The target is a membrane lipoprotein lipid attachment site-containing protein from Bacillaceae.

Target sequence: MKRFLVGAILLLILSGCQSYETMSLLDESVETVNVSESQGRGDMNQEILHSFNKEKELKFWERAITNARLQSGGEALDNPDYDVMVEYKAEDAARLPTHAIHLWLGKEGEKSYFMYIEGDGVYETSAKVTKEMREYLLSGE

Starting minibinder sequence: NLEEAFFKFNAVFPYKFQKIMKKYNIPKEKRKAFRKAMVKFLKEIEKGIENGEITDEKEVKEYMEKFLKELEEEAKELSQ

Predicted starting complex, target first:
């Protein structure tokens, strides 16, 4: 009875774990994050606007992307503002493909949104992340 | 054109790969083998395009879809 009850509790924990889904990247080291102006959903603009390769920059983009939470209600989104291309480090001469993401960059004090190039889920960031992305993408204008 | 179509499919693969890995709850240590298989497949397609063995965008799409189906079948078997 005692061991059966513990097994039942574990099953309930596993079946009841309906946490927020976050956006994910490959479990590999990121080498570069390239950002371009988006020209619509379903493609990636190859005319790079910003290229980030410094450790602090890469850690920021990884955190911004992987902490973005799947939105439960549909937000009506127009065309993306930016295309974000995550390029991974080669391992053993093998090259991983690019992770392609659309970005809707909010105004100051607003949230921002990510979407995989062919996904239908919208992933939401905080206003704090919006401010940081704006500093990376818009500062010096 | 054929190279542009290959790039578009290459850009979609990480999303579809991650979706399969999550669907079948594949352990992190086993995902590396699937990623290496994916990279090897993409290199073979690229080589076939360069060698003129693959000349049609439809062929690229069919090869990519077939590989993803096989990847999902392997992931399903491992999830047992």
């Amino acid at each position: 009875m005692k061991r059966f009850l513990v097994g039942a509790i574990l099953l309930l924990i596993l079946s009841g774990c309906q946490s927020y889904e976050t956006m994910s990247l490959l479990d590999e080291s990121v080498e570069t994050v390239n950002v371009s102006e988006s020209q619509g959903r379903g493609d990636m603009n190859q005319e790079i606007l910003h290229s980030f390769n410094k450790e602090k920059e890469l850690k920021f983009w990884e955190r911004a992307i992987t902490n973005a939470r799947l939105q439960s209600g549909g937000e009506a989104l127009d065309n993306p503002d930016y295309d974000v291309m995550v390029e991974y480090k080669a391992e053993d001469a093998a090259r991983l493909p690019t992770h392609a993401i659309h970005l809707w960059l909010g105004k100051e004090g607003e949230k921002s949104y990510f979407m995989y190039i062919e996904g239908d889920g919208v992933y939401e960031t905080s206003a704090k992340v919006t401010k940081e992305m704006r500093e990376y993408l818009l500062s010096g204008e | 054109n054929l190279e542009e179509a290959f790039f578009k499919f290459n850009a979609v693969f990480p999303y579809k790969f991650q979706k399969i890995m999550k669907k079948y709850n594949i352990p992190k240590e086993k995902r590396k083998a699937f990623r290496k298989a994916m990279v090897k497949f993409l290199k073979e397609i690229e080589k076939g395009i360069e060698n003129g063995e693959i000349t049609d965008e439809k062929e690229v799409k069919e090869y990519m879809e077939k590989f993803l189906k096989e990847l999902e079948e392997e992931a399903k078997e491992l999830s047992q």

Nothing here is measured; structures and outcomes alike are computed predictions.

Adding P14M/K32R to the binder should leave binding about the same. Binder Pro14, in helix 1, rests on target Pro97 and His99, and methionine also reaches Leu26 and Thr98, without evident benefit. Either side chain at binder position 32 only grazes target Glu91. The starting design remains the parent sequence, the best so far, on which the next trial builds.

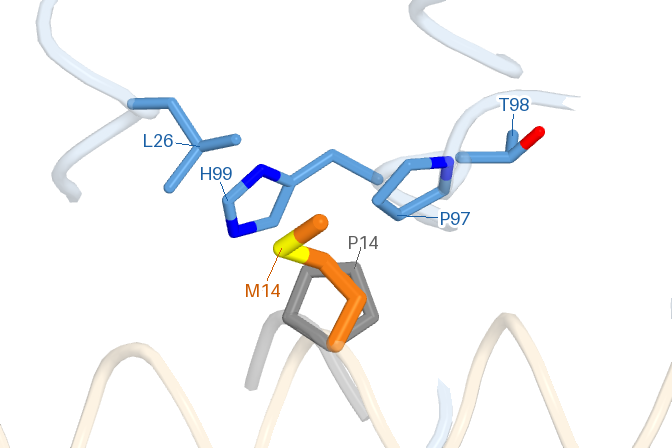
P14M beside target Leu26, Pro97, Thr98 and His99, with the old side chain gray, the new one orange and target residues blue. In every panel, a dashed line is a polar contact in that particular model; some don't hold up in repeat predictions, and the text doesn't count them.

With A11M/Q18M in place, predicted binding rises sharply. Binder Met11 settles against target Thr98 and Ala100, which alanine scarcely reaches. Binder Met18 gives up glutamine's hydrogen bond to the target's Leu25 backbone but lies along Ser24, Leu25 and Leu26. Greater nonpolar burial is a plausible cause, though neither edit can claim the credit alone. Both enter the parent sequence.

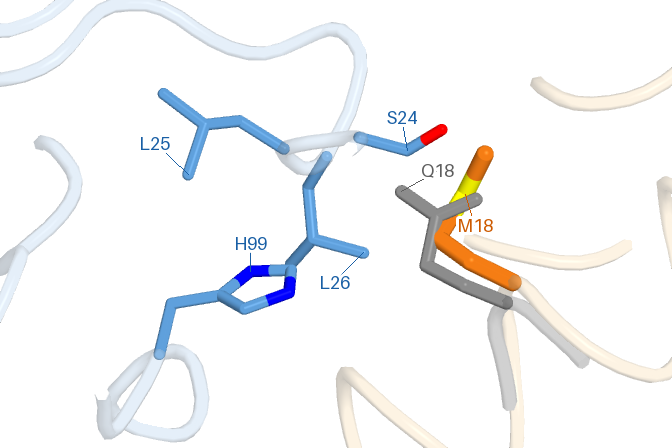
Q18M beside target Ser24, Leu25, Leu26 and His99.

The binder bearing P14Q/Y15K is predicted to engage the target far less tightly than the parent sequence does. Beforehand, binder Pro14 nestles among target Leu26, Pro97, Thr98 and His99, while binder Tyr15 meets target Tyr116 and Glu118. The variant cannot be placed reliably, so we can only infer that flexible polar chains substitute poorly for these rings. The edits are dropped.

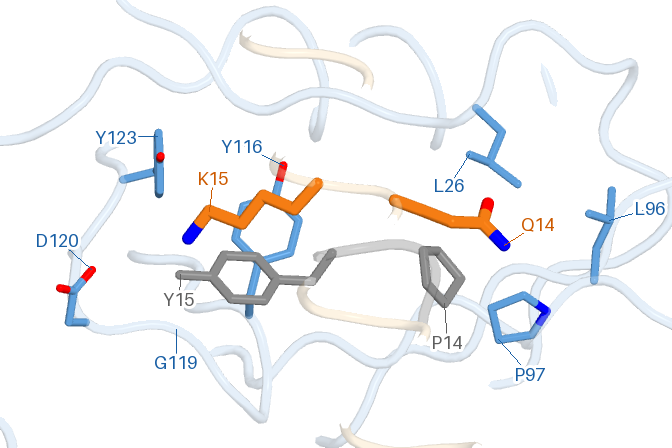
P14Q/Y15K near target Leu26, Pro97, Tyr116 and Gly119.

If F7M/K8H is introduced, the computed verdict is improvement. Binder Met7 touches target Gln46 just as phenylalanine does, and binder His8 brushes target Gly42 and Ile117, where lysine has no steady partner. These contacts do not explain the gain. Both edits are kept.

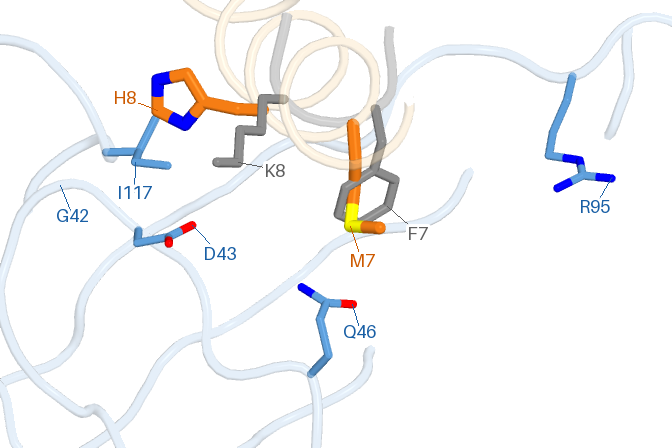
F7M/K8H near target Gly42, Gln46 and Ile117.

In this binder, F13M/Y15H/R35K boosts predicted binding. Binder position 13 lets go of target Pro97, and position 15 keeps target Tyr116 but releases Glu118, which now hydrogen-bonds to binder His8. In helix 2, binder Lys35 retains arginine's salt bridge to target Glu28 and hydrogen bond to the Asp27 backbone, but not the Asp27 salt bridge. The new histidine bond may offset these losses. All three edits carry forward.

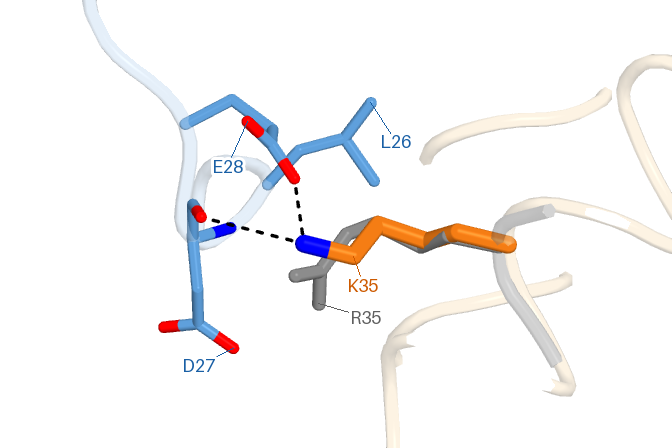
R35K beside target Leu26, Asp27 and Glu28.

Adding K35G/E46A should make binding much weaker. Glycine forfeits binder Lys35's links to target Asp27 and Glu28, while binder position 46 has no steady target contact before or after. Losing a positive charge beside an acidic loop probably hurts, and glycine may also loosen the helix. The parent sequence stands.

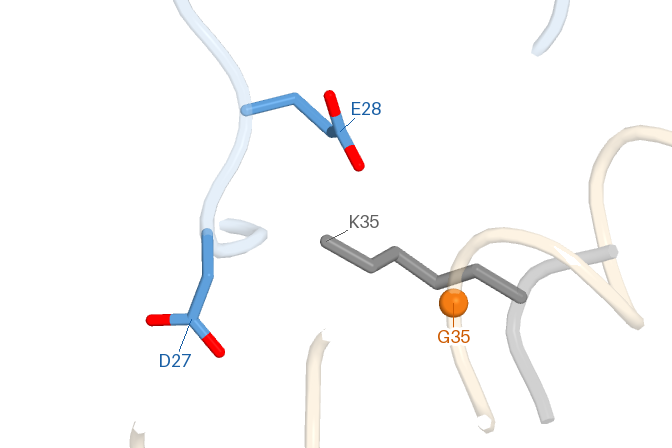
K35G beside target Asp27 and Glu28.

With N10L/K36R in place, modelled binding falls steeply. Binder Asn10 lies against target Pro97 and hydrogen-bonds to the Thr98 backbone. Leucine leans toward target Arg95 instead and bonds to Thr98 only through its own backbone. Binder position 36 stays out of contact, so the lost amide is the likelier cause. Neither edit is kept.

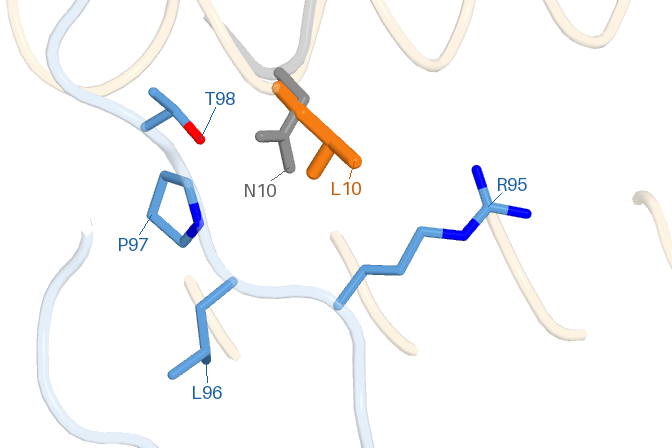
N10L beside target Arg95, Pro97 and Thr98.

The binder bearing H15F/M18Q is expected to hold the target much less tightly than the parent sequence does. Binder Phe15 extends beyond target Tyr116 to Glu118 and Gly119, and binder Gln18 recovers its bond to the target's Leu25 backbone. However, binder Pro14 loses target Leu26, and binder Arg31 loses its salt bridge to target Asp27. A hydrogen bond may be poor compensation for methionine's nonpolar surface. Both edits are discarded.

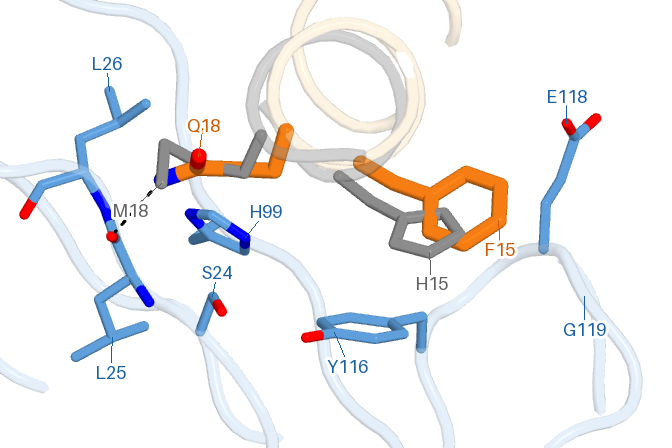
H15F/M18Q near target Leu25, Leu26, Tyr116 and Glu118.

If M11S/M38I is introduced, the prediction is severe impairment. Binder Met11 spans target Met44, Thr98 and Ala100, whereas small, polar serine hardly reaches that surface. Binder Ile38 preserves methionine's contact with target Pro97, which suggests that the space vacated at position 11 matters more. The parent sequence is unchanged.

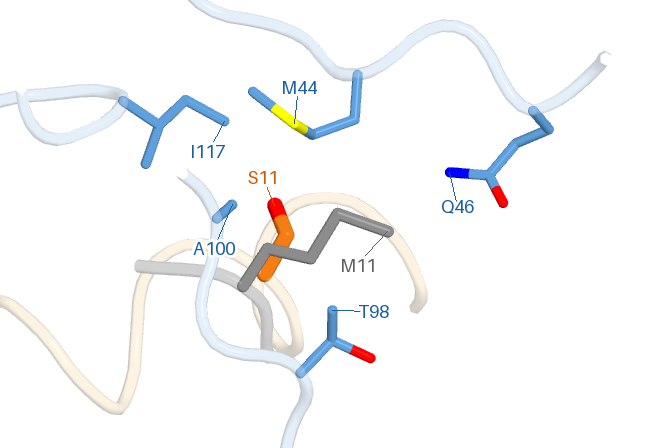
M11S near target Met44, Thr98 and Ala100.

In this binder, P14A/M38W/E46D greatly reduces predicted binding. Binder Ala14 loses proline's contacts with target Leu26 and Thr98. Binder Trp38 keeps target Pro97 and adds Leu96 and a hydrogen bond to the Arg95 backbone, while binder Asp46 has no steady partner. Binder His8 also parts from target Glu118. Thinner packing at position 14 or bulk at 38 could be responsible, and the set is dropped.

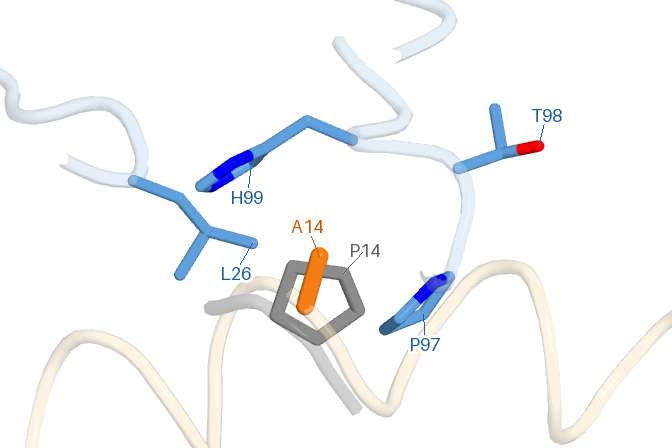
P14A beside target Leu26, Pro97, Thr98 and His99.

Adding N10I/P14W should weaken binding greatly. Binder Ile10 trades target Pro97 and the Thr98 hydrogen bond for contact with Arg95. Binder Trp14 keeps target Leu26 and Pro97 but loses Thr98 and His99. The whole binder shifts, perhaps because this snug region cannot accommodate the new shapes. Neither edit survives.

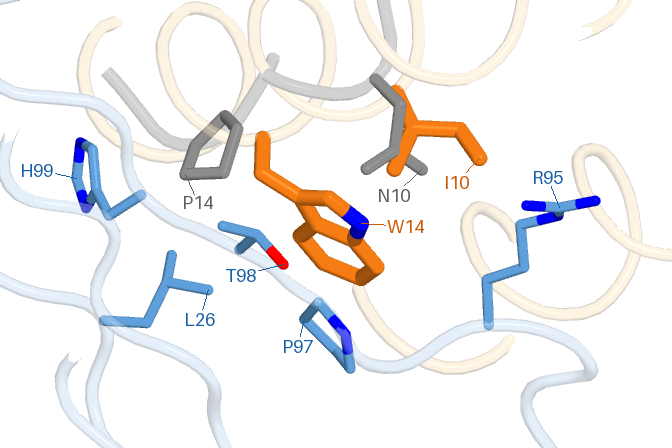
N10I/P14W near target Leu26, Arg95, Pro97 and Thr98.

With K36Y/E46L in place, computed binding falls a long way. Neither binder position steadily touches the target, before or after, so direct contacts offer no explanation. Binder Asn10 does lose its bond to the target's Thr98 backbone, hinting at an indirect effect. We keep the parent sequence.

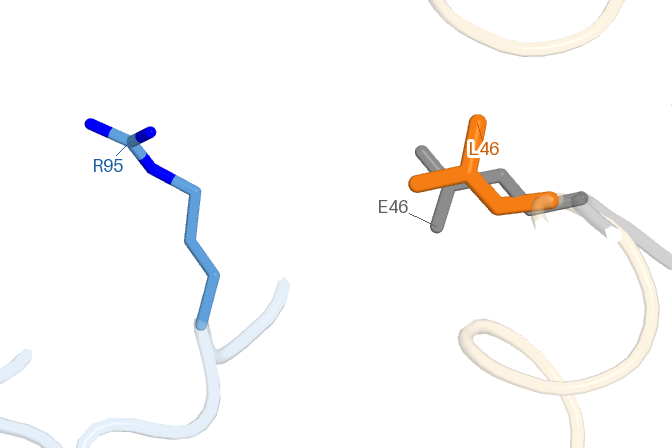
E46L shown with target Arg95.

The binder bearing H15Y/V39A is predicted to engage the target more tightly than the parent sequence does. Restored binder Tyr15 covers target Glu118 and Gly119 as well as Tyr116, although binder His8 loses its hold on Glu118. Binder Ala39 sits against target Ala94 and Leu96, which valine only skims, so a smaller side chain may let helix 2 seat better. Both edits carry forward.

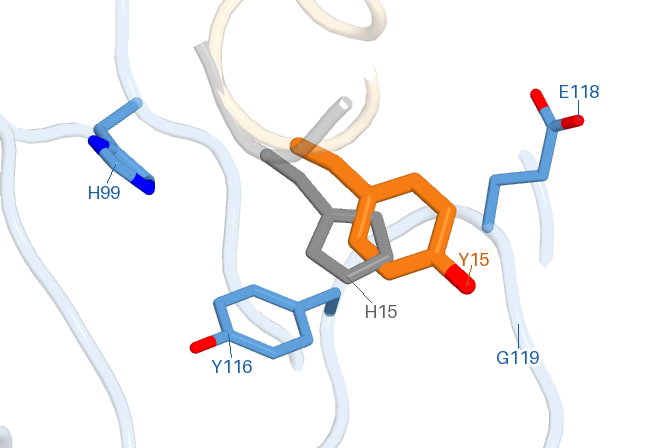
H15Y beside target Tyr116, Glu118 and Gly119.

If M11L/A39V is introduced, the expected result is impairment. Binder Leu11 gains target Ile117 but loses Met85, a strand residue that unbranched methionine reaches. Binder Val39 has the same partners as alanine, yet binder Asn10 detaches from target Pro97 and Thr98. Both edits stay nonpolar, so shape probably matters here. They are set aside.

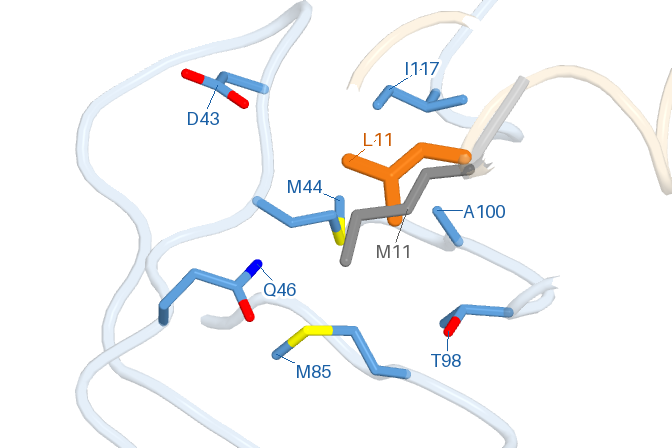
M11L near target Met44, Met85, Ala100 and Ile117.

In this binder, K22R/K40V does not appreciably alter predicted binding. Binder Arg22 reproduces lysine's salt bridge to target Glu21 and hydrogen bond to Ser24, consistent with either positive side chain serving. Binder position 40 only grazes target Ala94 in both forms. The parent sequence stays.

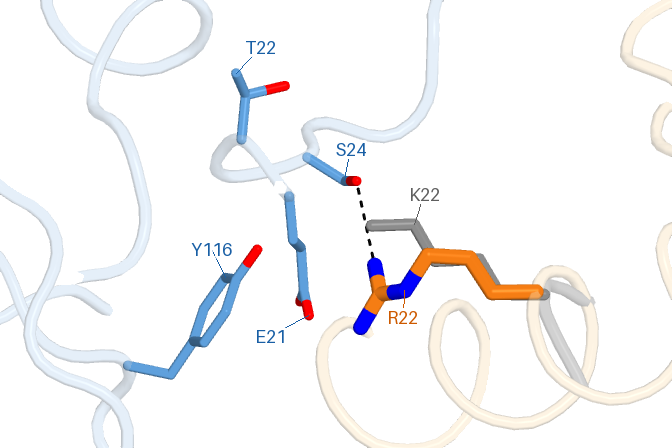
K22R beside target Glu21 and Ser24.

Adding M11G/K22E/K32F should make binding far weaker. Binder Gly11 all but abandons target Met44, Met85, Thr98 and Ala100. Binder Glu22 reverses the charge and loses target Glu21 and Ser24, while binder Phe32 gives up salt bridges to target Glu28 and Glu91. Any of these losses could contribute, and no edit is retained.

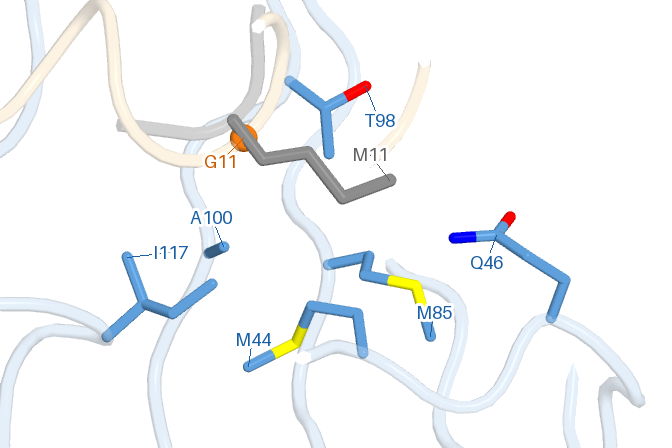
M11G near target Met44, Met85, Thr98 and Ala100.

With M13W/K43F in place, predicted binding drops sharply. Binder Trp13 touches target Pro97, as methionine does in the current parent sequence, but binder Phe43 cannot make lysine's hydrogen bond to the target's Ala93 backbone. Binder Asn10 loses its bond to target Thr98, and binder Met11 leaves target Met85, so the bulky rings may disturb the wider fit. Both edits are dropped.

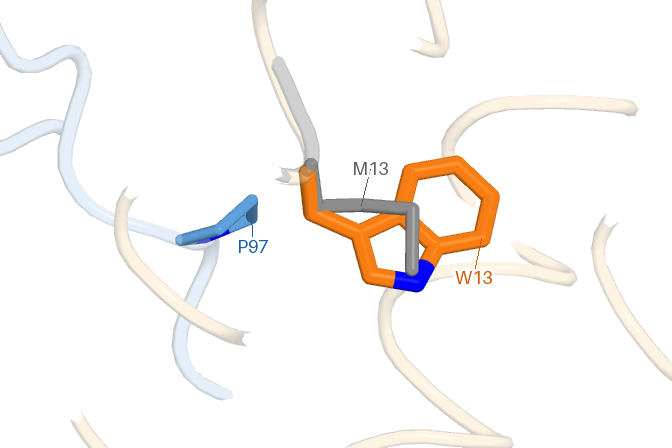
M13W beside target Pro97.

The binder bearing K28Y/K35F/A39W is modelled as gripping the target far less tightly than the parent sequence does. Binder Tyr28 still meets target Asp27, but binder Phe35 loses the salt bridge to target Glu28 and the hydrogen bond to the Leu26 backbone. Binder Trp39 keeps target Leu96 and loses Ala94. The binder shifts position, plausibly through crowding and lost charge pairing. These edits are also discarded.

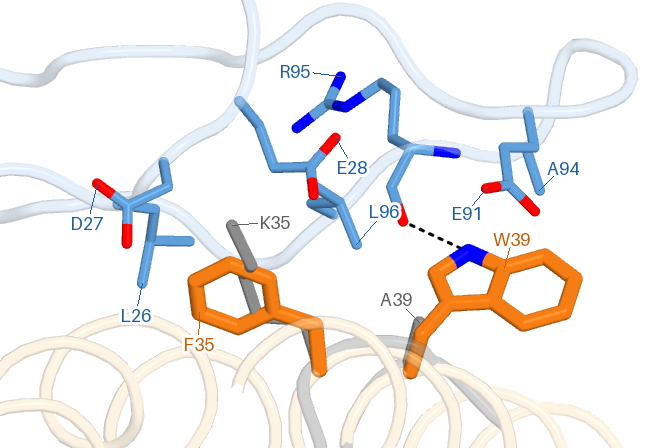
K35F/A39W near target Leu26, Glu28, Ala94 and Leu96.

The best design is therefore the one reached with H15Y/V39A. It differs from the start by F7M/K8H/A11M/F13M/Q18M/R35K/V39A, has a confidently modelled interface, and is predicted to bind far better.

Final sequence: NLEEAFMHFNMVMPYKFMKIMKKYNIPKEKRKAFKKAMAKFLKEIEKGIENGEITDEKEVKEYMEKFLKELEEEAKELSQ

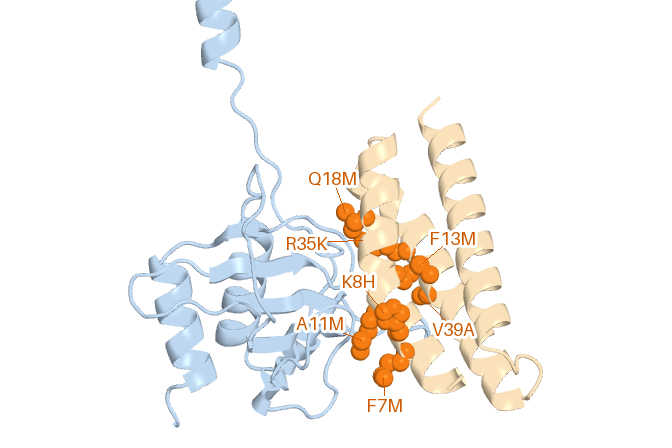
The final complex, with the target pale blue, the binder pale orange and side chains that differ from the start as orange spheres.

On binder helix 1, the predictions favor closely fitted side chains: long, unbranched Met11 against target Met44, Met85, Thr98 and Ala100; compact Pro14 between target Leu26 and the Pro97 region; nonpolar Met18 on target Leu26; and aromatic Tyr15 over target Tyr116, Glu118 and Gly119. Binder Asn10 supplies a small polar partner for the target's Thr98 backbone. Because edits come in groups, these individual preferences remain inferences.

Around that core, the predictions favor positive charge facing acidic loops, with lysine or arginine at binder position 22 for target Glu21, and binder Arg31, Lys32 and Lys35 for the patch of target Asp27, Glu28 and Glu91. Small binder Ala39 suits target Ala94 and Leu96. In the binder, they argue against shrinking position 11, making position 10 hydrophobic, stripping away those positive charges, or adding bulky aromatics along the target's loop from Ala93 to Thr98.